The binder, a nanobody of 114 residues, covered a surface of helices and loops on a probable 2-phosphosulfolactate phosphatase from Bacteroidota, where aromatic side chains lay among charged ones. Structures and outcomes alike were computed, and none was confirmed by experiment. Residues were numbered sequentially along each chain, not by an antibody scheme.

Target sequence: MKTVEVCLSPKLYSEKLTEGGFITVITDIFRATTSVVAALDYGIKAILPVADLERARGLKRQGYVVAAEREGIKLDFADIGNSATEFFHPELIGKTIAYSTTNGVKAINMSSDAQEVLLGAFMNLSAVAERLSKKEESVVIFCSGWKNKVNLEDTLFAGALATLMTEKYGYTTNCDSAHLAMDLWQIARNDLFSYIEKSSHRHRLAHVISKELVEYTFTLDSSKMVPVFRGGLLVAGD

Starting binder sequence: DVQLQESGGGLVQAGGSLRLSCAASGSTSSIKMMGWWRQAPGKEREFVARIYTPDNTNLADSVKGRFTISIDSAENTLALQMNRLKPEDTAVYYCFAITSRLYWGQGTQVTVSS

Predicted structure:
């Protein structure tokens, strides 16, 4: 019987109960995984995640288009910021873009024990679930959080995905974090936009993310794109 | 700023067809994506279709094979051709456009009678 487990924070990932072969789904709703799904959906060829800003500067000098922000502000050397709509330029189609993300690189590095690493956001929720359902492996949902703390938006995605996996695809769970996430999703799903106003990270990003763009972030199933980590890059899955 | 105006909604029998239009005006050269959402009474908003370019489109599974999204870039007019309509397609259909911001139309009612 295939299982779904939720790790609500990076601090809990090493303590996961799932053994054997498994697939990890990384979620970082504000903003890394949402932005990567949007970029690849638009037609970007690949995303090169980079944590270190000096490495990002070096990639810029090598000719990469670089997406980088600090404290929600685009850095002077960067070509674009980190928000999803920053990627919607025709001249970027077919390119590999370096994307500065400390949490994203951290989550990927911690997921080295997974058979496959996928990125999930509300935009590709059903597509992620469908891809997982065709695999033999159990699933670990990795919530990136904020400074190793639990956050609402990642937990809500984890609950939504776990609900689909258990209710539609017959997965089971004995993980209380999965039960908590699924219950949170049930509470929030009928008025998700109102509920997310509680998010501390939503408020930290209020100066760069319009209310309307938050609505876009929480649009379910607007993309069939499932990014996979392969060969050091985030690329379109099949 | 971008303004969006939907048209073409109405009442149709199951199995019938409708064509929705969305005219964009204002700063239309900055539009990077357009699409359609819908909302039935008492239900969550549901993604229907989006378009970046004529060759880069996506439709929700619930409408795939029945609906077609297109855009006349010269007129900045988005269209949704809806064929083989079902009572479940009954909803208010909203046009949306993305620049650095997200813009919504006022919505147009589609009612599919059995």
């Amino acid at each position: 019987m295939k299982t779904v487990e939720v790790c609500l924070s990076p601090k809990l990932y090493s303590e996961k109960l799932t053994e054997g072969g498994f697939i990890t789904v990384i979620t970082d709703i504000f903003r890394a995984t949402t932005s990567v799904v949007a970029a690849l959906d638009y037609g970007i060829k690949a995303i090169l995640p980079v944590a270190d800003l000096e490495r990002a500067r070096g990639l810029k000098r090598q000719g990469y288009v670089v997406a980088a922000e600090r404290e929600g502000i685009k850095l002077d050397f960067a070509d674009i910021g980190n928000s999803a709509t920053e990627f919607f330029h025709p001249e970027l189609i077919g390119k590999t873009i370096a994307y500065s993300t400390t949490n994203g690189v951290k989550a990927i590095n911690m997921s080295s024990d997974a058979q496959e690493v996928l990125l999930g956001a509300f935009m590709n929720l059903s597509a992620v679930a469908e891809r997982l359902s065709k695999k033999e492996e159990s699933v670990v949902i990795f919530c990136s959080g904020w400074k190793n703390k639990v956050n609402l938006e990642d937990t809500l995605f984890a609950g939504a995905l776990a609900t689909l996996m258990t209710e539609k695809y017959g997965y089971t769970t004995n993980c209380d974090s999965a039960h908590l996430a699924m219950d949170l999703w049930q509470i929030a799903r009928n008025d998700l936009f109102s509920y997310i106003e509680k998010s501390s990270h939503r408020h930290r990003l209020a100066h760069v993310i319009s209310k309307e763009l938050v609505e876009y972030t929480f649009t379910l199933d607007s993309s069939k794109m499932v990014p996979v980590f392969r060969g050091g890059l985030l690329v379109a899955g099949d | 700023d971008v303004q969006l105006q939907e048209s073409g909604g109405g009442l149709v029998q199951a199995g019938g067809s409708l064509r929705l239009s969305c005219a964009a005006s204002g700063s239309t050269s900055s539009i990077k994506m357009m699409g359609w959402w819908r909302q039935a009474p008492g239900k969550e908003r549901e993604f229907v279709a989006r378009i970046y370019t004529p060759d880069n489109t996506n439709l929700a599974d619930s409408v795939k094979g029945r609906f077609t999204i297109s855009i006349d870039s010269a007129e900045n007019t988005l269209a949704l051709q809806m064929n083989r309509l079902k009572p479940e397609d009954t909803a208010v259909y909203y046009c949306f456009a993305i620049t650095s911001r997200l813009y919504w139309g006022q919505g147009t009612q589609v009612t599919v009678s059995s």

In the starting model, the binder's CDR2 loop faced target Asp41 and Tyr42, while CDR1 and CDR3 lay against target Phe88 and Tyr216. The framework reached a neighbouring stretch that included target Glu215, Asp221 and Lys224. Each mutant was built from the running best and compared with it.

The Asn58Gly mutant, altered in CDR2, was predicted to bind better than the starting design. Asn58 had only grazed target Ser222, Ser223 and Lys224, and glycine made no lasting contact. Removing a poorly engaged polar side chain may have eased the fit, although the contacts did not explain the gain. This mutant became the running best.

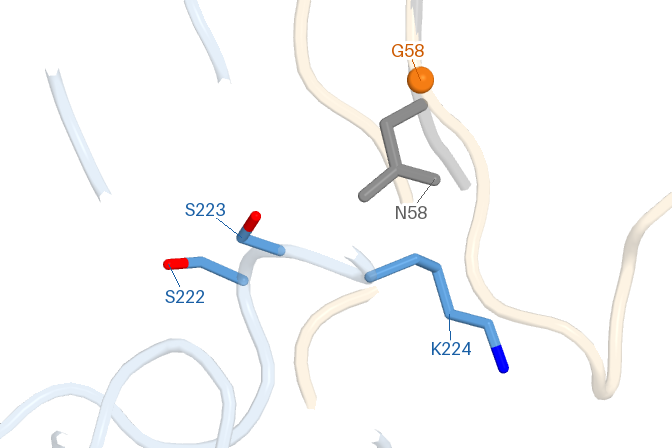
Asn58Gly beside target Ser222, Ser223 and Lys224, with the old side chain gray, the new one orange and target residues blue. These views use one predicted model apiece and draw its polar contacts as dashes; the discussion ignores those that don't recur across predictions.

Per the model, Arg101Thr with Leu102His in CDR3 probably impaired recognition severely. Arg101 had formed a salt bridge with target Glu212, and Leu102 had rested against the same residue. The mutant could not be placed reliably on the target. It gave up both a positive charge and a nonpolar side chain, so neither mutation could be blamed alone, and the pair was discarded.

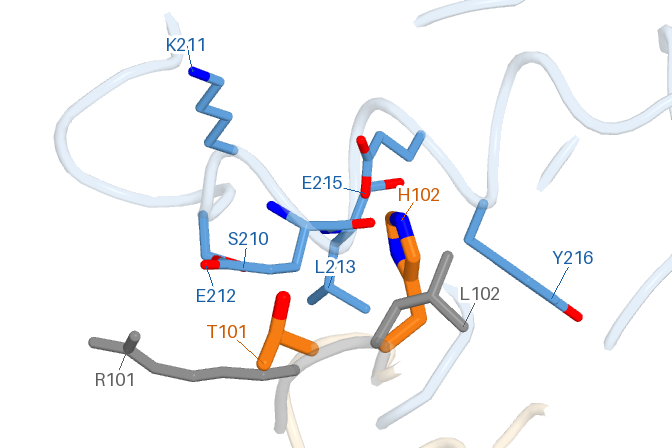
Arg101Thr and Leu102His laid onto the earlier design's pose, near target Glu212, Glu215 and Tyr216.

With Tyr52Val in CDR2, the binder was expected to grip the target far worse. Tyr52 had hydrogen-bonded to target Asp41 and packed against that residue, Tyr42 and Phe88. Valine offers neither the hydroxyl nor the broad aromatic ring, which plausibly explained why no dependable binding arrangement emerged. Tyrosine was retained.

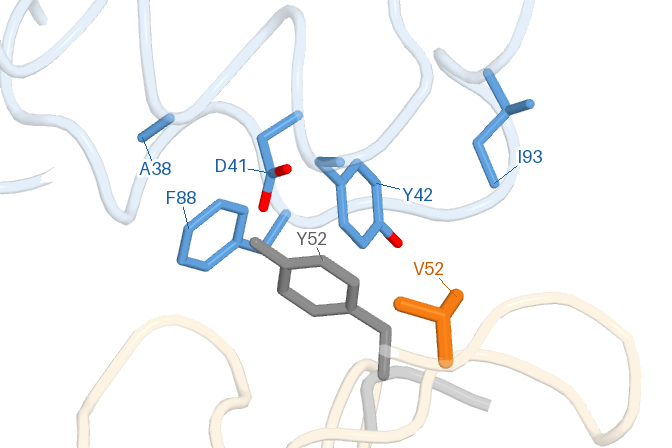
Tyr52Val with target Asp41, Tyr42 and Phe88.

For the mutant combining Arg50Ile in CDR2 with Arg101Tyr in CDR3, computed affinity was far lower than for the running best. The arginines had formed salt bridges with target Asp41 and Glu212, respectively, and neither replacement could supply a charge. The mutant's position on the target was uncertain, and the two effects could not be separated. Both arginines stayed.

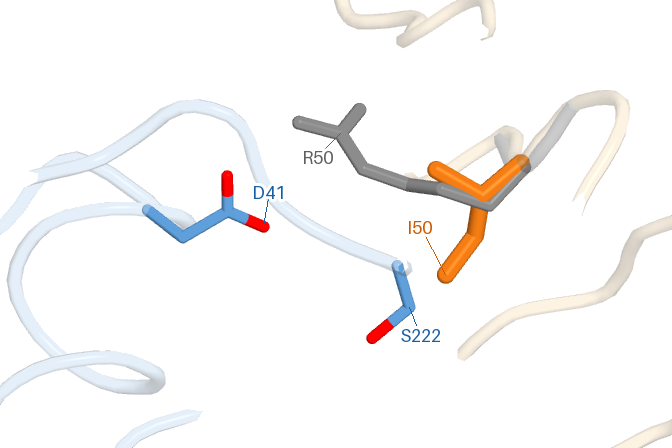
Arg50Ile laid onto the earlier design's pose, beside target Asp41 and Ser222.

Arg101Lys with Leu102Met presumably made the binder superior in modelled binding. Lys101 kept the positive charge but gave up the salt bridge to target Glu212, merely brushing target Leu213. Met102 packed against target Glu212 and Tyr216, where leucine had engaged only the glutamate, and binder Lys32 gained a hydrogen bond to the backbone of target Thr85. The salt bridge was thus apparently dispensable in this setting, though credit could not be divided between the mutations. Both were carried forward.

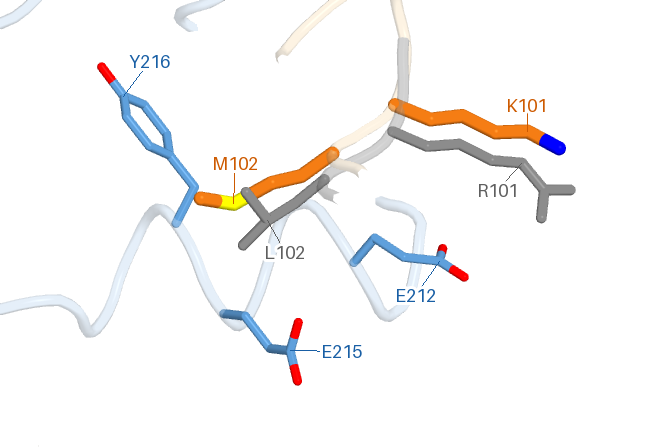
Arg101Lys and Leu102Met with target Glu212, Glu215 and Tyr216.

Met102Arg rendered the binder far less sticky in the prediction. Methionine had lain against target Glu212 and Tyr216, whereas the arginine mutant found no convincing orientation. Although nearby glutamates might seem to invite a positive charge, the position appeared to need nonpolar packing instead. Methionine was kept.

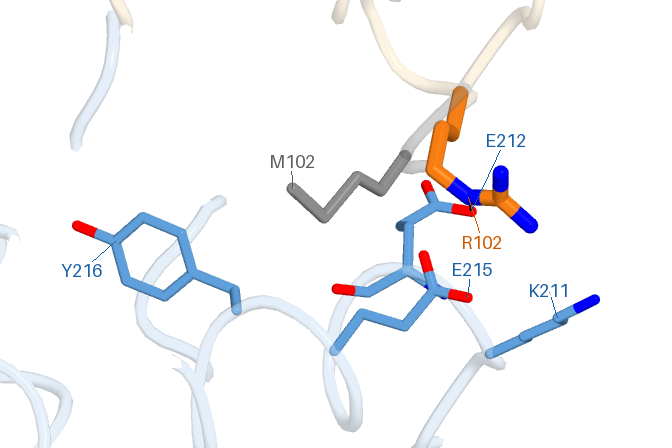
Met102Arg with target Lys211, Glu212, Glu215 and Tyr216.

The Asn56Ala mutant, altered in CDR2, was judged far worse in predicted binding. Asn56 had hydrogen-bonded to the backbone of target Tyr42, which alanine's methyl group cannot do, and the mutant could not be positioned with confidence. That bond probably helped to hold the loop against the target, and asparagine remained.

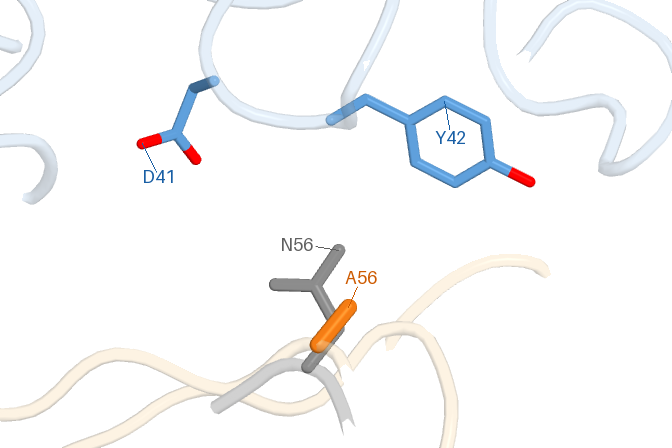
Asn56Ala with target Asp41 and Tyr42.

Per the model, Ser100Glu in CDR3 probably enhanced recognition. Serine had lightly touched target Leu213, and glutamate made similarly faint contact with target Ser210 and Lys211. Attraction to the lysine was conceivable, but no salt bridge appeared and the reason for the gain stayed unclear. The mutation joined the running best.

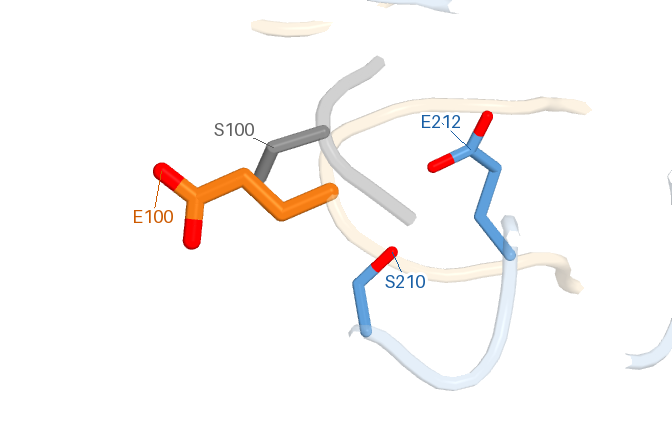
Ser100Glu with target Ser210 and Glu212.

With Asp55Gly in CDR2, the binder was expected to grip the target better. Neither aspartate nor glycine contacted the target consistently, but the adjacent binder Pro54 now packed against target Tyr42 and Pro90. Glycine's backbone freedom may have let the loop settle closer, and shedding a negative charge near an acidic surface may also have helped. The mutation was carried forward.

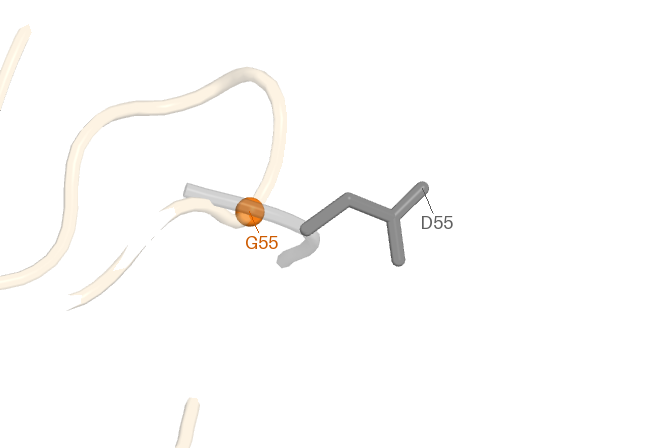
Asp55Gly, with no target residue close enough to be drawn.

For the mutant combining Lys32Tyr in CDR1 with Pro54Leu in CDR2, computed affinity was far lower. Lys32 had hydrogen-bonded to the backbone of target Thr85 and lain against Phe88, while Pro54 had nestled among target Tyr42, Pro90 and Ile93. No trustworthy complex emerged. Either bulkier side chain might have disturbed this patch, and neither was adopted.

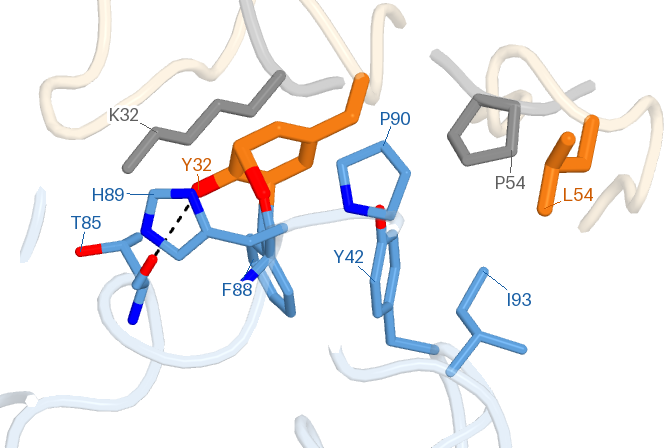
Lys32Tyr and Pro54Leu with target Tyr42, Thr85, Phe88, Pro90 and Ile93.

Met102Leu, which restored the starting residue, presumably left the binder inferior in modelled binding. Methionine had by then packed against target Glu215 and Tyr216, whereas leucine met Glu212 and Glu215 and missed the tyrosine. Binder Asn56 gained a hydrogen bond to the backbone of target Asp41, but binder Glu44 lost contact with target Arg189 and Asn190, as did binder Pro54 with target Tyr42. This single mutation supported a benefit from methionine itself, perhaps because its flexible, unbranched chain fitted better against the aromatic ring. Methionine stayed.

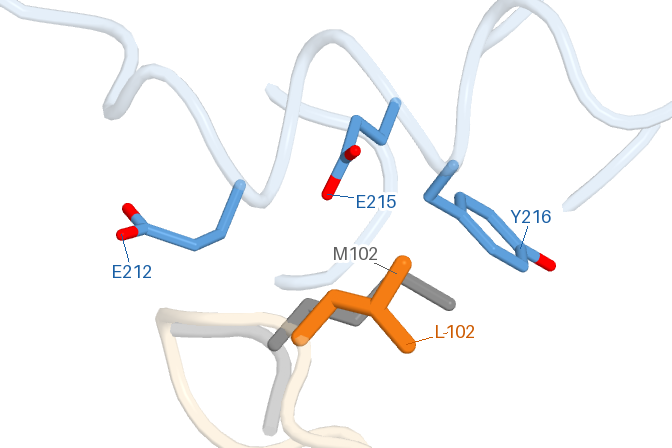
Met102Leu with target Glu212, Glu215 and Tyr216.

Arg50Met rendered the binder far less sticky in the prediction. Methionine preserved a long side chain but could not reproduce the salt bridge to target Asp41, and the mutant had no reliable placement. Length without charge thus seemed insufficient, and arginine was retained.

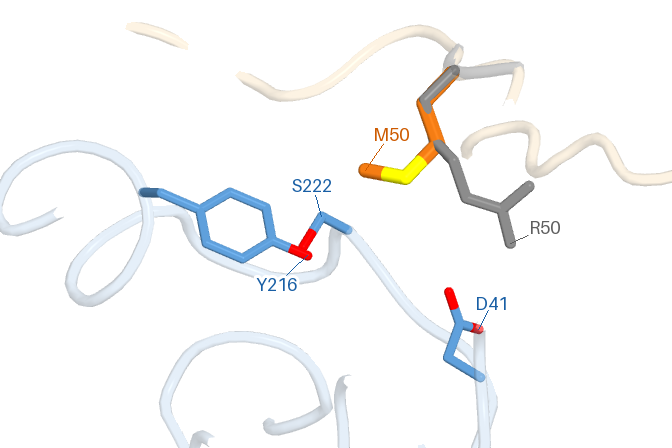
Arg50Met laid onto the earlier design's pose, near target Asp41, Tyr216 and Ser222.

The Arg50Asn mutant was also judged far worse in predicted binding and was set aside. The short, neutral amide made no stable target contact in place of the salt bridge to Asp41. Binder Lys32 and Asn56 lost their hydrogen bonds to the target backbone, and binder Pro54 came away from target Tyr42. Together with the methionine result, this suggested that the charge pair anchored the surrounding interface.

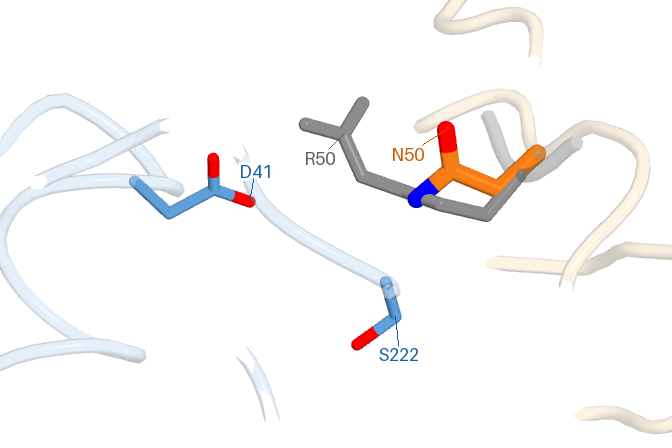
Arg50Asn with target Asp41 and Ser222.

Per the model, Ile98Ser with Lys101His in CDR3 probably impaired recognition severely. Ile98 had packed against target Tyr216, but the smaller, polar serine touched target Phe88 instead. Histidine lost the faint contact that Lys101 had made with target Glu212. Binder Trp104 gained packing on that glutamate, while binder Lys32 lost its bond to target Thr85 and binder Glu44 left target Arg189 and Asn190. Reduced nonpolar cover of the tyrosine was a plausible cause, but was not isolated. The pair was dropped.

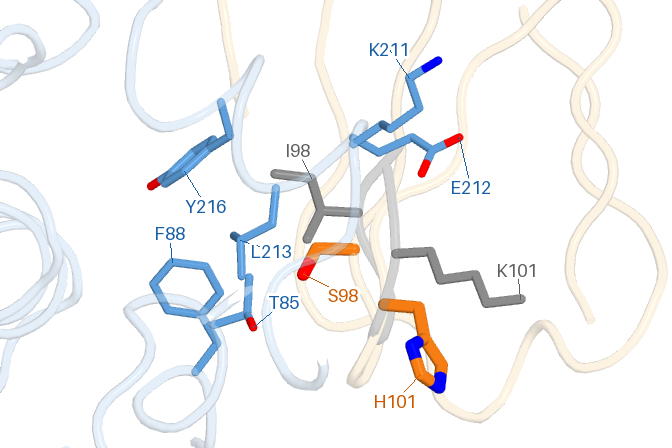
Ile98Ser and Lys101His with target Phe88, Glu212 and Tyr216.

With Pro54Leu alone, the binder was expected to grip the target worse. Leucine kept the contact with target Pro90 but lost those with Tyr42 and Ile93, and binder Asn56 no longer bonded to the backbone of target Tyr42. Proline's compact, rigid ring probably shaped the loop for this patch, and it was kept. The loss was milder than in the double mutant, suggesting that Lys32Tyr had added to the damage there.

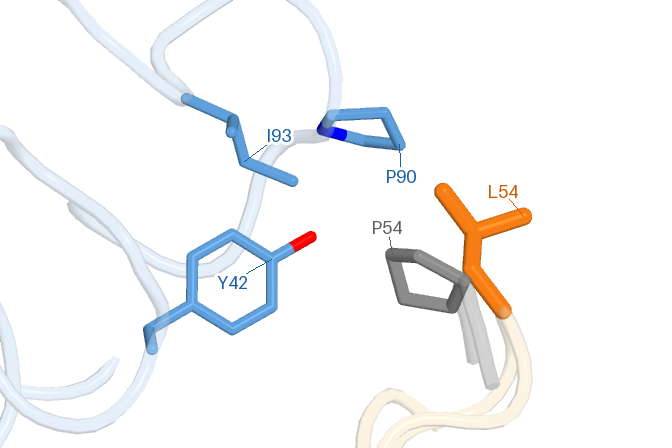
Pro54Leu with target Tyr42, Pro90 and Ile93.

For Met33Trp in CDR1, computed affinity was far lower. Tryptophan preserved methionine's packing on target Tyr216 and also reached target Phe88, and binder Arg50 gained a hydrogen bond to the backbone of target Ser222. In the framework, however, Glu44 parted from target Arg189 and Asn190, and Phe47 from target Asp221. The large ring may have shifted the whole binder, buying local contact at a cost elsewhere. It was not adopted.

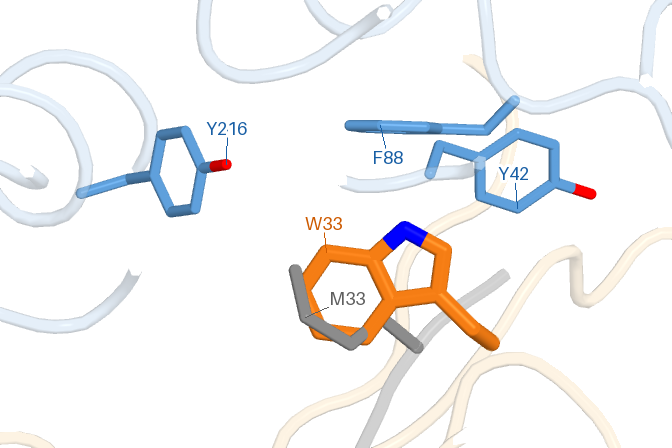
Met33Trp with target Tyr42, Phe88 and Tyr216.

Thr99Tyr in CDR3 presumably made the binder far inferior in modelled binding. Both side chains only skimmed target Thr85. Binder Lys32 exchanged its bond to the backbone of that residue for one to target His89, and binder Pro54 lost contact with target Tyr42. The added bulk may have displaced neighbouring loops, since direct contacts did not account for the loss. Threonine remained.

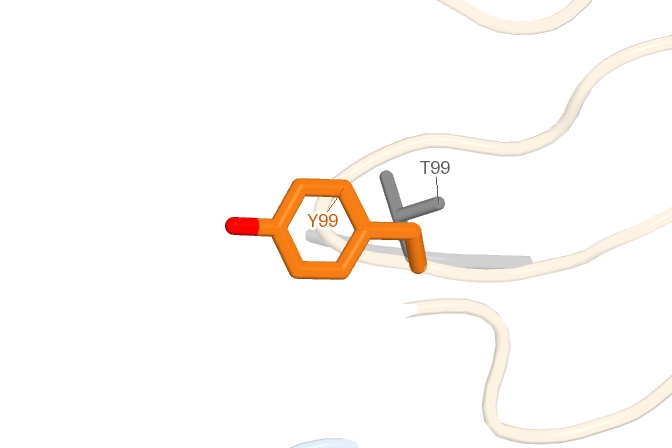
Thr99Tyr, with no target residue close enough to be drawn.

The best design overall carried Asp55Gly, Asn58Gly, Ser100Glu, Arg101Lys and Leu102Met. It was predicted to bind far better than the starting design, with a confidently modelled interface.

Final binder sequence: DVQLQESGGGLVQAGGSLRLSCAASGSTSSIKMMGWWRQAPGKEREFVARIYTPGNTGLADSVKGRFTISIDSAENTLALQMNRLKPEDTAVYYCFAITEKMYWGQGTQVTVSS

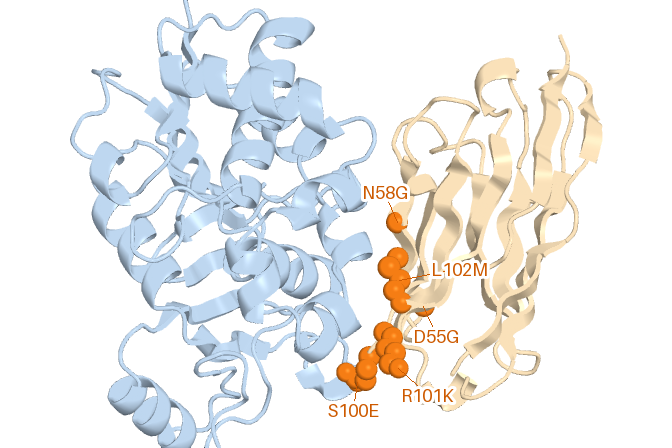
The final complex, with the target pale blue, the binder pale orange and the side chains that differ from the start as orange spheres.

Taken together, the predictions favored a binder whose CDR2 held target Asp41 and Tyr42 with a positively charged Arg50, an aromatic, hydrogen-bonding Tyr52, a compact Pro54 and the amide of Asn56. Glycine was preferred at binder positions 55 and 58, where the original side chains had made little or no contact. Target Tyr216 was best served by nonpolar side chains of moderate size, namely Met33, Met102 and probably Ile98. Binder Lys32, reaching target Thr85 and Phe88, and a positive residue at position 101 also appeared useful, although neither was changed alone. Glu100 was favored despite lying near the like charge of target Glu86. Framework contacts, including the salt bridges from binder Arg45 to target Glu215 and from binder Asp61 to target Lys224, completed the interface but were not tested. The predictions argued against neutral residues at position 50, arginine at 102, large aromatic rings at 33 or 99, and removal of the hydrogen-bonding side chains at 52 and 56.